User: The target is UPF0235 protein CTR53_02560 from Ferrovibrio, and the binder is an antibody Fv. How does the starting design sit on it?

Target: MTADGPLPWRAVADGLRLAVRLTPKAGRDGIEGLKPTADGGVELSVKVTAVPENGKANDALLRLLAKRLKLPVSSLQLVAGTTDRHKQILIGGDPSALETALRAAFLFSKE

Starting design: VH: QITLKESGPTLVKPTQTLTLTCTFSGFSLSPGIWLVSWIRQPPGKALEWLALINYFDKTANNPSLKSRLTVTKDTSKNQVVLTMTNMDPVDTATYYCARYDIMSNKEYWGQGTLVTVSS VL: DIQMTQSPSSLSTSVGDRVTITCRASQGIRKYLAWYQQKPGKAPKLLIYEASKLQSGVASRFSGSGSGTDFTFTISSLQPEDVATYFCQQLGYRDFTFGQGTKLEIK

Predicted starting complex, target first:
Amino acid sequence: MTADGPLPWRAVADGLRLAVRLTPKAGRDGIEGLKPTADGGVELSVKVTAVPENGKANDALLRLLAKRLKLPVSSLQLVAGTTDRHKQILIGGDPSALETALRAAFLFSKE
Amino acid sequence: QITLKESGPTLVKPTQTLTLTCTFSGFSLSPGIWLVSWIRQPPGKALEWLALINYFDKTANNPSLKSRLTVTKDTSKNQVVLTMTNMDPVDTATYYCARYDIMSNKEYWGQGTLVTVSS
Amino acid sequence: DIQMTQSPSSLSTSVGDRVTITCRASQGIRKYLAWYQQKPGKAPKLLIYEASKLQSGVASRFSGSGSGTDFTFTISSLQPEDVATYFCQQLGYRDFTFGQGTKLEIK
């Protein structure tokens, strides 16, 4: 990924909006890196062991991200894709600090 | 208040492995969202970033030195450790560790330690 | 890897003058650029992050601008204590390259 390449997030007035591709019923929980989308963008690929029923996979996704970012789960909100593997998550907070935390966690580590 | 101190040998022979330790005082390494970088500066020359490790044990190395560098942390000792193999006289520099606290945007540097590589 | 070309390599000017230092990245790095001040015998001090954001406790005469490949650092009115070497650093690529530095002196 280049510095000018597409990002799975964008700043919004009250935080960041993160695009995620969720795979439920996986063998383990994990954040798998960036996946390209058909429209030329990217999504963060995330696996959870939870089943895709009754919001369980969605809840597991929010908890996994909150744990990785050391944020309260209450600051993360699923805002699109409740029944779709393509999710949009609003992360509440200062956009600049959140972007730095996401970059530290996902983009410039060895992946 | 947080302070950082680099420690290790000040004289290393060519081909030897350098091990430097960054020790944190007045603050625990374990809490928060942070990065610790190693940076060096040859006398009178530019800064060169070497490597980093973050709070989640993700690492990145300068690609030009990649195979020579290893960064680890030991949270029980409040330490971050740099290992650099196959030292050469051109690696003579002051070595710094620096911590960046992501949510507060605060950055802390050690005083640096001069490492001389000579026969 | 990204090369950072910093200009000028040295500069001598008078107290009260406006100082301008530039950095050019070999590839786009968005806003992920920092400016550091280093005085002799000391570790670098972060002045500007994300191209234009002033670090806490840094005097308002320091500023930065730019995005993509071209970045500018400015001291609006040079003070005697600003004698130092100034470095840019890109944080858009994994190699986190520094510019070669600009040594600033007072006439």
């Amino acid at each position: 990924m280049t510095a000018d390449g597409p990002l799975p997030w964008r700043a919004v007035a009250d935080g960041l909006r993160l695009a995620v591709r969720l795979t439920p019923k996986a063998g383990r929980d994990g954040i798998e890196g960036l996946k390209p989308t058909a429209d030329g963008g990217v999504e963060l690929s995330v696996k959870v062991t939870a089943v895709p029923e009754n919001g369980k996979a969605n809840d597991a996704l929010l908890r996994l991200l909150a744990k990785r970012l050391k944020l309260p789960v209450s600051s993360l909100q699923l805002v699109a894709g409740t029944t779709d593997r393509h999710k949009q998550i609003l992360i509440g907070g200062d956009p600049s600090a959140l972007e730095t935390a996401l970059r530290a966690a996902f983009l410039f580590s060895k992946e | 208040q947080i302070t950082l101190k680099e420690s290790g040998p000040t004289l290393v022979k060519p081909t030897q492995t350098l091990t430097l330790t960054c020790t944190f005082s007045g603050f625990s390494l374990s809490p928060g969202i942070w990065l610790v970088s190693w940076i060096r500066q040859p006398p009178g020359k530019a800064l060169e970033w070497l490597a980093l490790i973050n709070y989640f044990d993700k690492t990145a190395n300068n690609p030009s030195l990649k195979s020579r560098l290893t960064v680890t942390k030991d949270t029980s000792k409040n330490q971050v450790v740099l290992t650099m193999t196959n030292m050469d006289p051109v690696d003579t520099a002051t070595y710094y560790c620096a911590r960046y606290d992501i949510m507060s945007n605060k950055e802390y540097w050690g005083q640096g330690t001069l490492v001389t590589v000579s026969s | 890897d990204i090369q950072m070309t910093q200009s000028p390599s040295s500069l001598s000017t008078s107290v009260g003058d406006r100082v301008t230092i530039t950095c050019r990245a070999s590839q786009g790095i968005r806003k992920y650029l920092a400016w550091y001040q280093q005085k002799p015998g000391k570790a670098p001090k972060l002045l500007i992050y994300e191209a234009s954001k002033l670090q806490s406790g840094v005097a308002s005469r320091f500023s930065g601008s730019g995005s993509g490949t071209d970045f500018t650092f400015t001291i609006s009115s040079l003070q005697p204590e600003d004698v130092a070497t100034y470095f840019c650093q890109q944080l858009g690529y994994r190699d986190f390259t520094f510019g070669q530095g600009t040594k600033l002196e007072i006439k």

Model: The structures, and whether a mutation strengthens, weakens or preserves binding, are computed rather than measured. HC and LC mark the binder's heavy and light chains, each numbered sequentially.

The Fv straddles the target's helical stretch from S96 to A105. CDR-H3 lies against it, while CDR-H1 and CDR-H2 reach target R68, L69 and K70. LC K31 and Y32 engage target E99, LC R30 hydrogen-bonds to the backbone of the target's N-terminal loop, and LC F96 rests against target F108.

User: Assume HC N105H is introduced. Is binding predicted to drop?

Model: No, it's predicted to rise. The asparagine in CDR-H3 makes no lasting contact, whereas histidine hydrogen-bonds to target D94 and lies against S96 and A97. Its ring probably supplies both the reach and a polar partner for the carboxylate. LC E50 also ends up near the like-charged target E99, but the variant still becomes the parent.

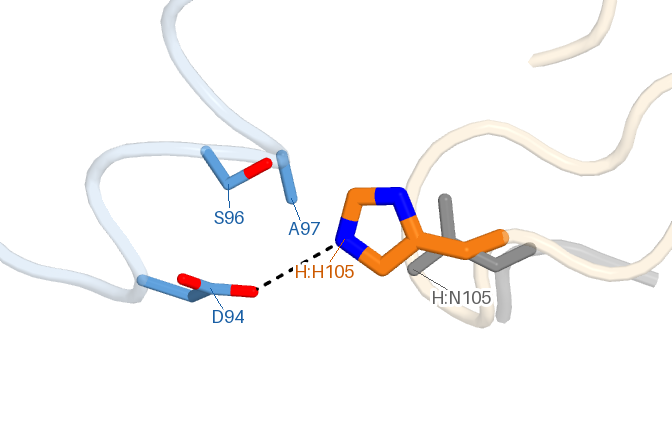
HC N105H beside target D94, S96 and A97, with the old side chain gray, the new one orange and target residues blue. The close-ups each come from a single predicted structure, whose polar contacts are dashed; a bond that most other predictions lack is treated as absent in the text.

User: True or false: LC Y93N would boost affinity.

Model: False; predicted affinity stays level. The tyrosine in CDR-L3 leans on target A3, while asparagine only grazes M1 and A3, and LC K53 loses its hydrogen bond to target S96. Neither contact seems to contribute much. The parent stays.

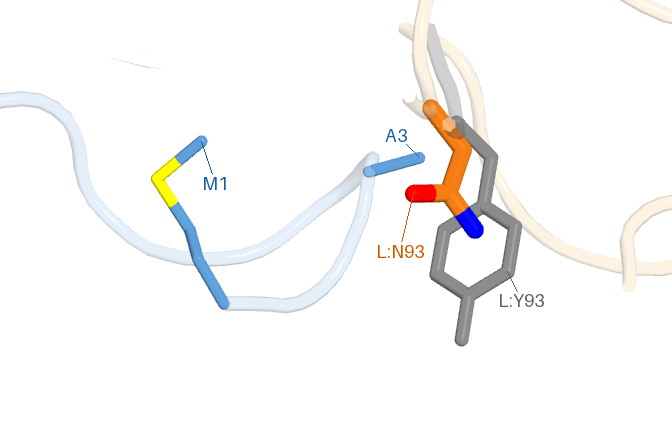
LC Y93N with target M1 and A3.

User: Is the HC M103V variant a stronger binder?

Model: No, it's predicted to be weaker. Methionine in CDR-H3 rests against target A97, which valine hardly reaches. A long, flexible side chain seems to cover that alanine better than a short, branched one, so methionine stays.

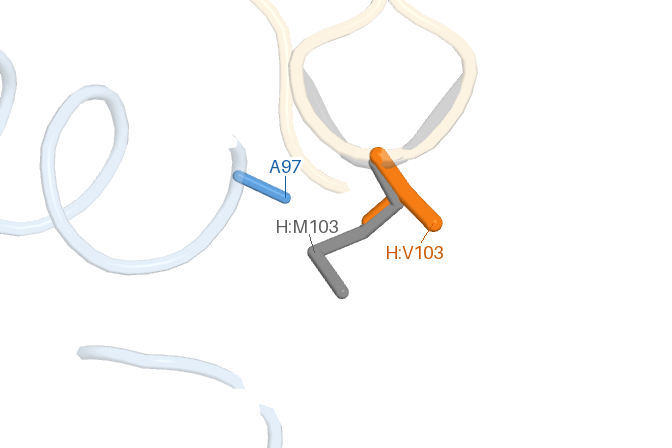
HC M103V next to target A97.

User: In which direction does HC I102Y push binding?

Model: Sharply downward, in the prediction. This CDR-H3 isoleucine fits against target A97, T100 and A101. With tyrosine, the complex has no reliable arrangement, so there are no new contacts to read. The ring may be too large for a spot so close to the helix.

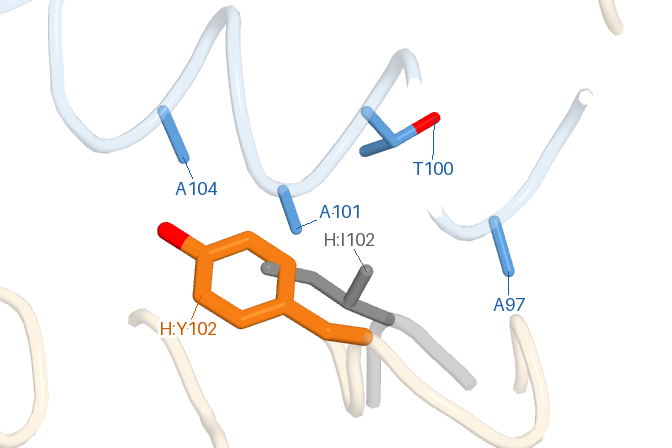
HC I102Y laid onto the parent's pose, with target A97, T100, A101 and A104.

User: Give me a call on LC I29N: keep, cut, or indifferent?

Model: Cut; predicted binding worsens greatly. The isoleucine only brushes target A3, and the variant cannot be placed with confidence. So slight a contact doesn't explain the loss. The isoleucine may instead support the shape of CDR-L1, a job a polar residue would do poorly.

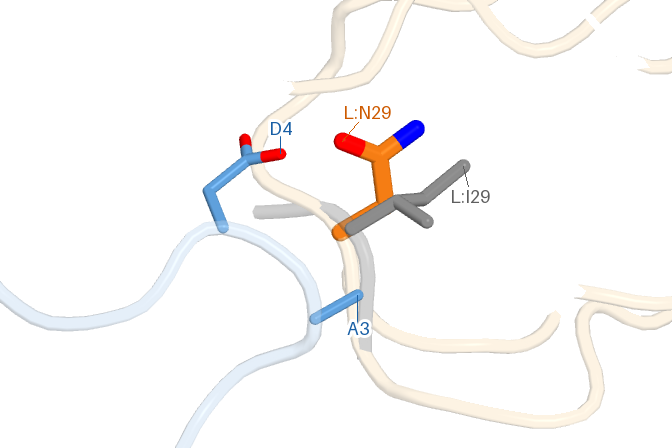
LC I29N near target A3 and D4.

User: Up, down, or flat: binding after LC L91T?

Model: Far down, as modelled. This CDR-L3 leucine hydrogen-bonds to target R103 through its backbone, and the variant has no dependable pose. Threonine offers the same backbone groups, so the leucine side chain presumably helps hold them in position.

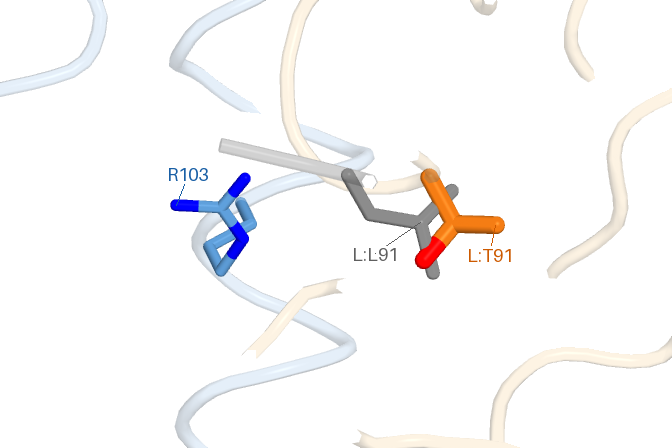
LC L91T beside target R103.

User: Assume the next step is LC I29W. Is binding predicted to drop?

Model: Yes, it's predicted to drop steeply. The isoleucine's faint touch on target A3 gives way to an uncertain docking. Since both a small polar residue and a bulky aromatic fare badly, the loop probably needs something hydrophobic of about isoleucine's size.

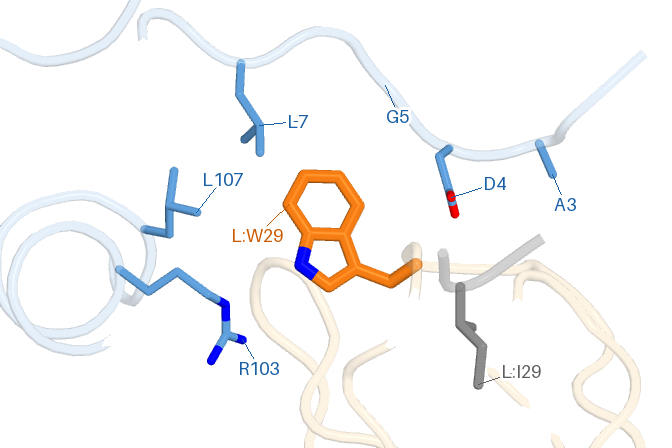
LC I29W among target A3, D4, G5, L7, R103 and L107.

User: True or false: LC Y32L would raise affinity.

Model: False; computed affinity falls a long way. The CDR-L1 tyrosine hydrogen-bonds to target E99 and lies against E99 and R103. The leucine variant finds no convincing placement, plausibly because it lacks both the hydroxyl and the flat ring.

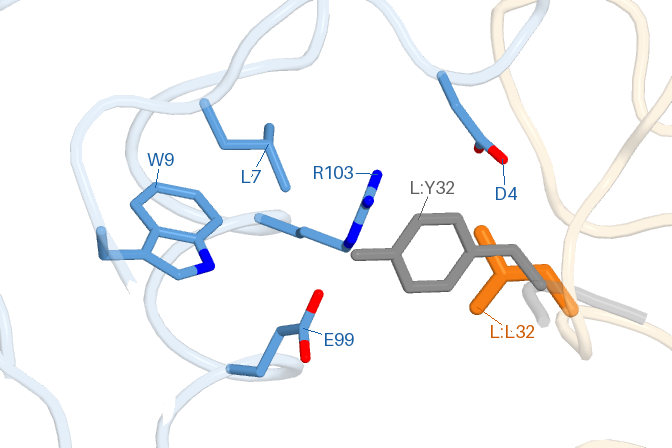
LC Y32L with target D4, L7, W9, E99 and R103.

User: Is the LC Y32K variant a stronger binder?

Model: No, it's expected to be much weaker, again with no trustworthy pose. Lysine could in principle pair with target E99, but it would also bring positive charge near target R103. Taken with leucine, this suggests that neither charge nor hydrophobicity alone replaces the tyrosine, which stays.

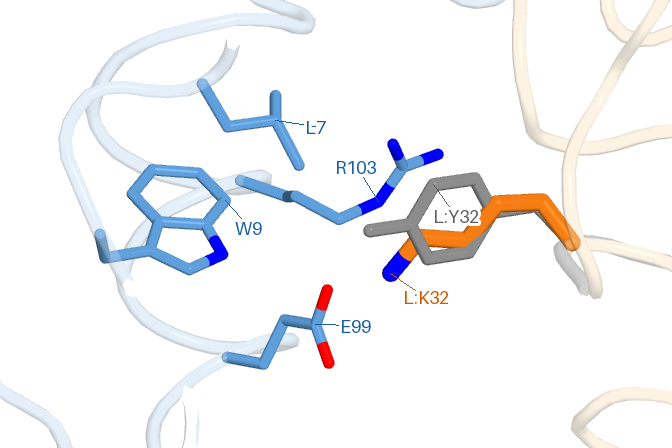
LC Y32K laid onto the parent's pose, with target L7, W9, E99 and R103.

User: In which direction does LC F96P push binding?

Model: Downward, by prediction. The CDR-L3 phenylalanine meets target F108, while proline holds no steady contact. LC Y93 picks up target T2, but HC H105 loses its hydrogen bond to target D94. Losing the aromatic pairing is a likely cause, and proline may also distort the loop.

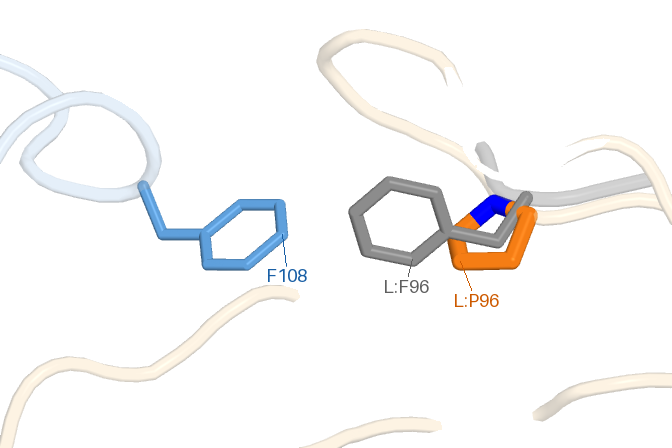
LC F96P next to target F108.

User: Your call on HC L35F: keep, cut, or indifferent?

Model: Cut; modelled binding worsens. In the parent, this CDR-H1 leucine lightly touches target A104 and F108. Phenylalanine keeps no stable contact despite its size, and HC K58 comes away from target S109. The ring may crowd its neighbors in the binder.

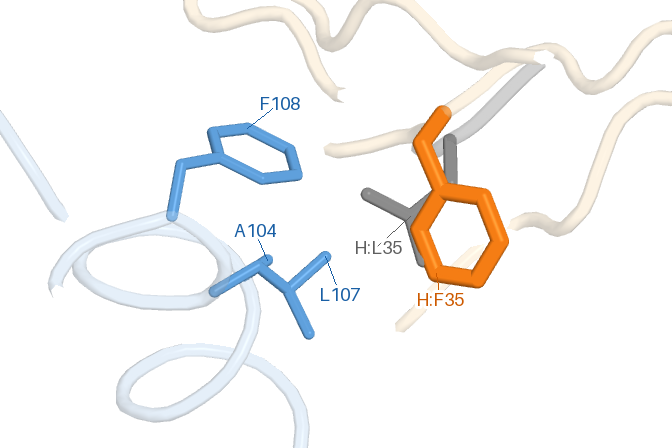
HC L35F with target A104, L107 and F108.

User: Up, down, or flat after LC Y93F?

Model: Predicted binding is flat. The ring trades contact with target A3 for M1. As asparagine is also tolerated here, neither the hydroxyl nor the ring appears essential. The parent keeps its tyrosine.

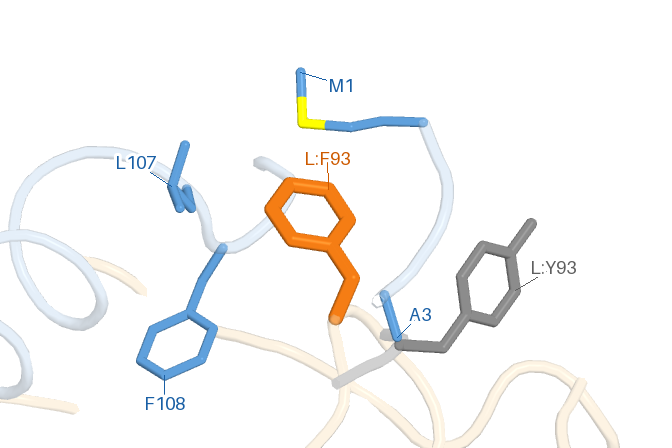
LC Y93F among target M1, A3, L107 and F108.

User: Assume HC N54I is introduced. Is binding predicted to drop?

Model: No, it's predicted to rise. The CDR-H2 asparagine hydrogen-bonds to the backbone of target A104. Isoleucine gives up that bond and nestles against the same alanine, while HC F56 gains contact with target A105. Nonpolar cover apparently suits these alanines better than the polar bond does. This variant becomes the parent.

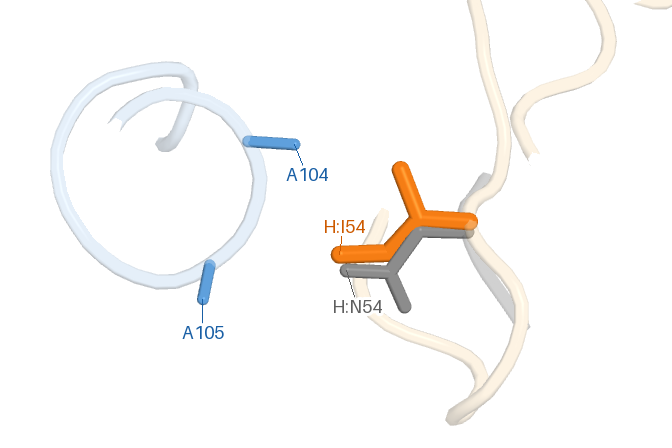
HC N54I beside target A104 and A105.

User: True or false: HC Y55W would boost affinity.

Model: True, predicted affinity goes up. Tryptophan at this CDR-H2 position preserves the tyrosine's hydrogen bond to the backbone of target R68 and its contacts with L69 and K70, and it adds target A101, A104 and A105. The larger ring likely helps by bridging the two target segments and burying more of the alanine-rich surface. It is carried forward into the parent.

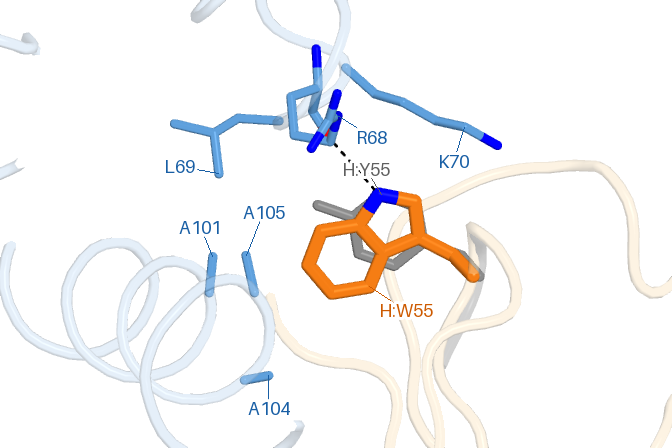
HC Y55W with target R68, L69, K70, A101, A104 and A105.

User: Is the HC S30E variant a stronger binder?

Model: No, it's predicted to bind about as well. The CDR-H1 serine hydrogen-bonds to target K70 through its backbone. Glutamate only skims that lysine and forms no salt bridge, while LC R30 gains a hydrogen bond to the backbone of target A3. The changes may offset each other, and serine stays.

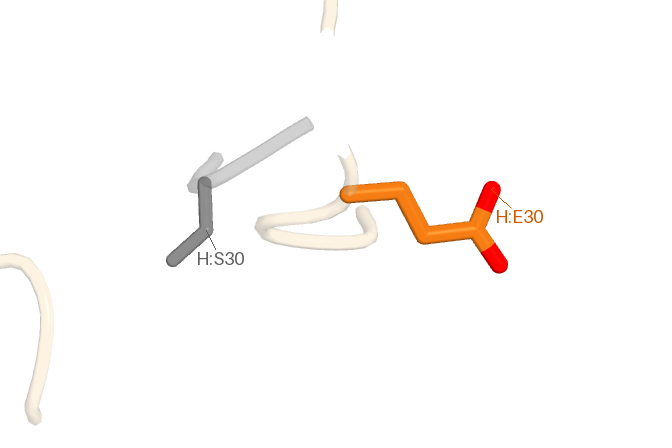
HC S30E with the parent laid onto the new pose and no target residue close enough to draw.

User: In which direction does HC A60V push binding?

Model: Nowhere; predicted binding stays put. The CDR-H2 alanine just reaches target F108 and S109. Valine sits more firmly against F108, and HC K58 gains a hydrogen bond to the backbone of target A104. The contacts don't explain the lack of benefit, and the mutation is not kept.

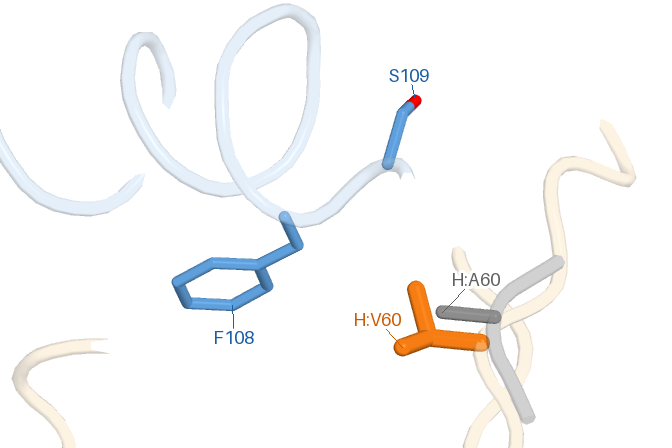
HC A60V near target F108 and S109.

User: Give me a call on LC G28K: keep, cut, or indifferent?

Model: Indifferent; computed binding is flat. The CDR-L1 glycine grazes target A3 and D4. Lysine lies along D4 without a salt bridge, perhaps because the charges stay solvated at the rim of the interface. The parent is unchanged.

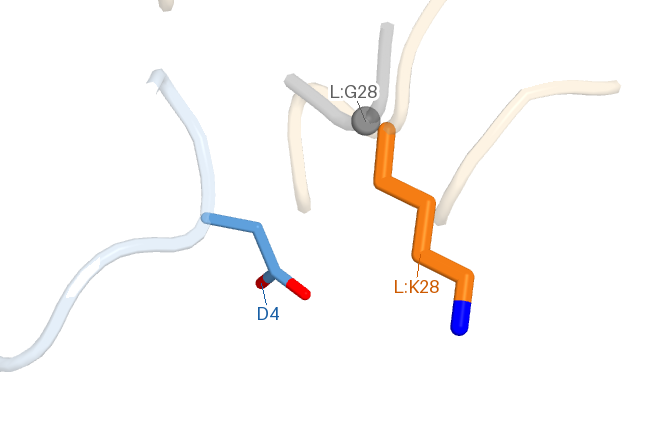
LC G28K beside target D4.

User: Which design comes out best overall?

Model: HC N105H + HC N54I + HC Y55W, with the light chain unchanged. It is predicted to bind far better than the start, and its interface is modelled with confidence.

Final design: VH: QITLKESGPTLVKPTQTLTLTCTFSGFSLSPGIWLVSWIRQPPGKALEWLALIIWFDKTANNPSLKSRLTVTKDTSKNQVVLTMTNMDPVDTATYYCARYDIMSHKEYWGQGTLVTVSS VL: DIQMTQSPSSLSTSVGDRVTITCRASQGIRKYLAWYQQKPGKAPKLLIYEASKLQSGVASRFSGSGSGTDFTFTISSLQPEDVATYFCQQLGYRDFTFGQGTKLEIK

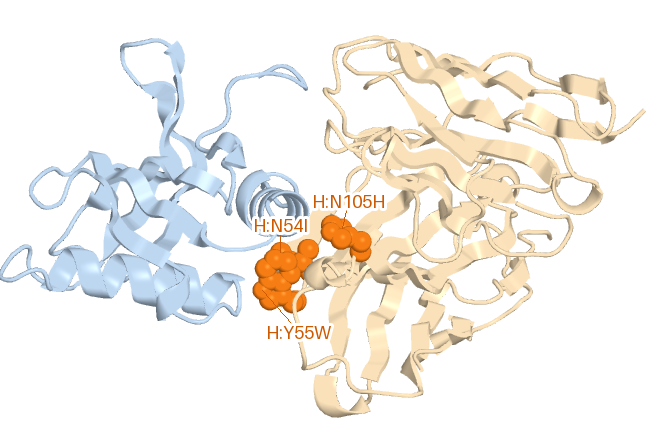
The whole final complex, with the target pale blue, the binder pale orange and the side chains that differ from the start as orange spheres.

User: What does this target want from a binder?

Model: The predictions favor close nonpolar cover of the alanines on its helix. That means isoleucine at HC 54 against target A104, and tryptophan at HC 55 spanning from target R68 and K70 to A101, A104 and A105. In CDR-H3, they favor a compact hydrophobic side chain at HC 102, methionine over valine at HC 103, and histidine at HC 105 to reach target D94.

On the light chain, they favor keeping the tyrosine at LC 32 against target E99 and R103, and the aromatic ring at LC 96 against target F108. LC I29 and L91 are also worth keeping, probably as loop supports. LC R30 and K31 make polar contacts in both the starting and final designs, though no step tests them.

The predictions argue against aromatic bulk at HC 35, HC 102 and LC 29, polar replacements at LC 29 and 91, and proline at LC 96. They show little to gain from the swaps tried at LC 93 and HC 60, or from charges at HC 30 and LC 28 that come near an opposite charge on the target without pairing with it.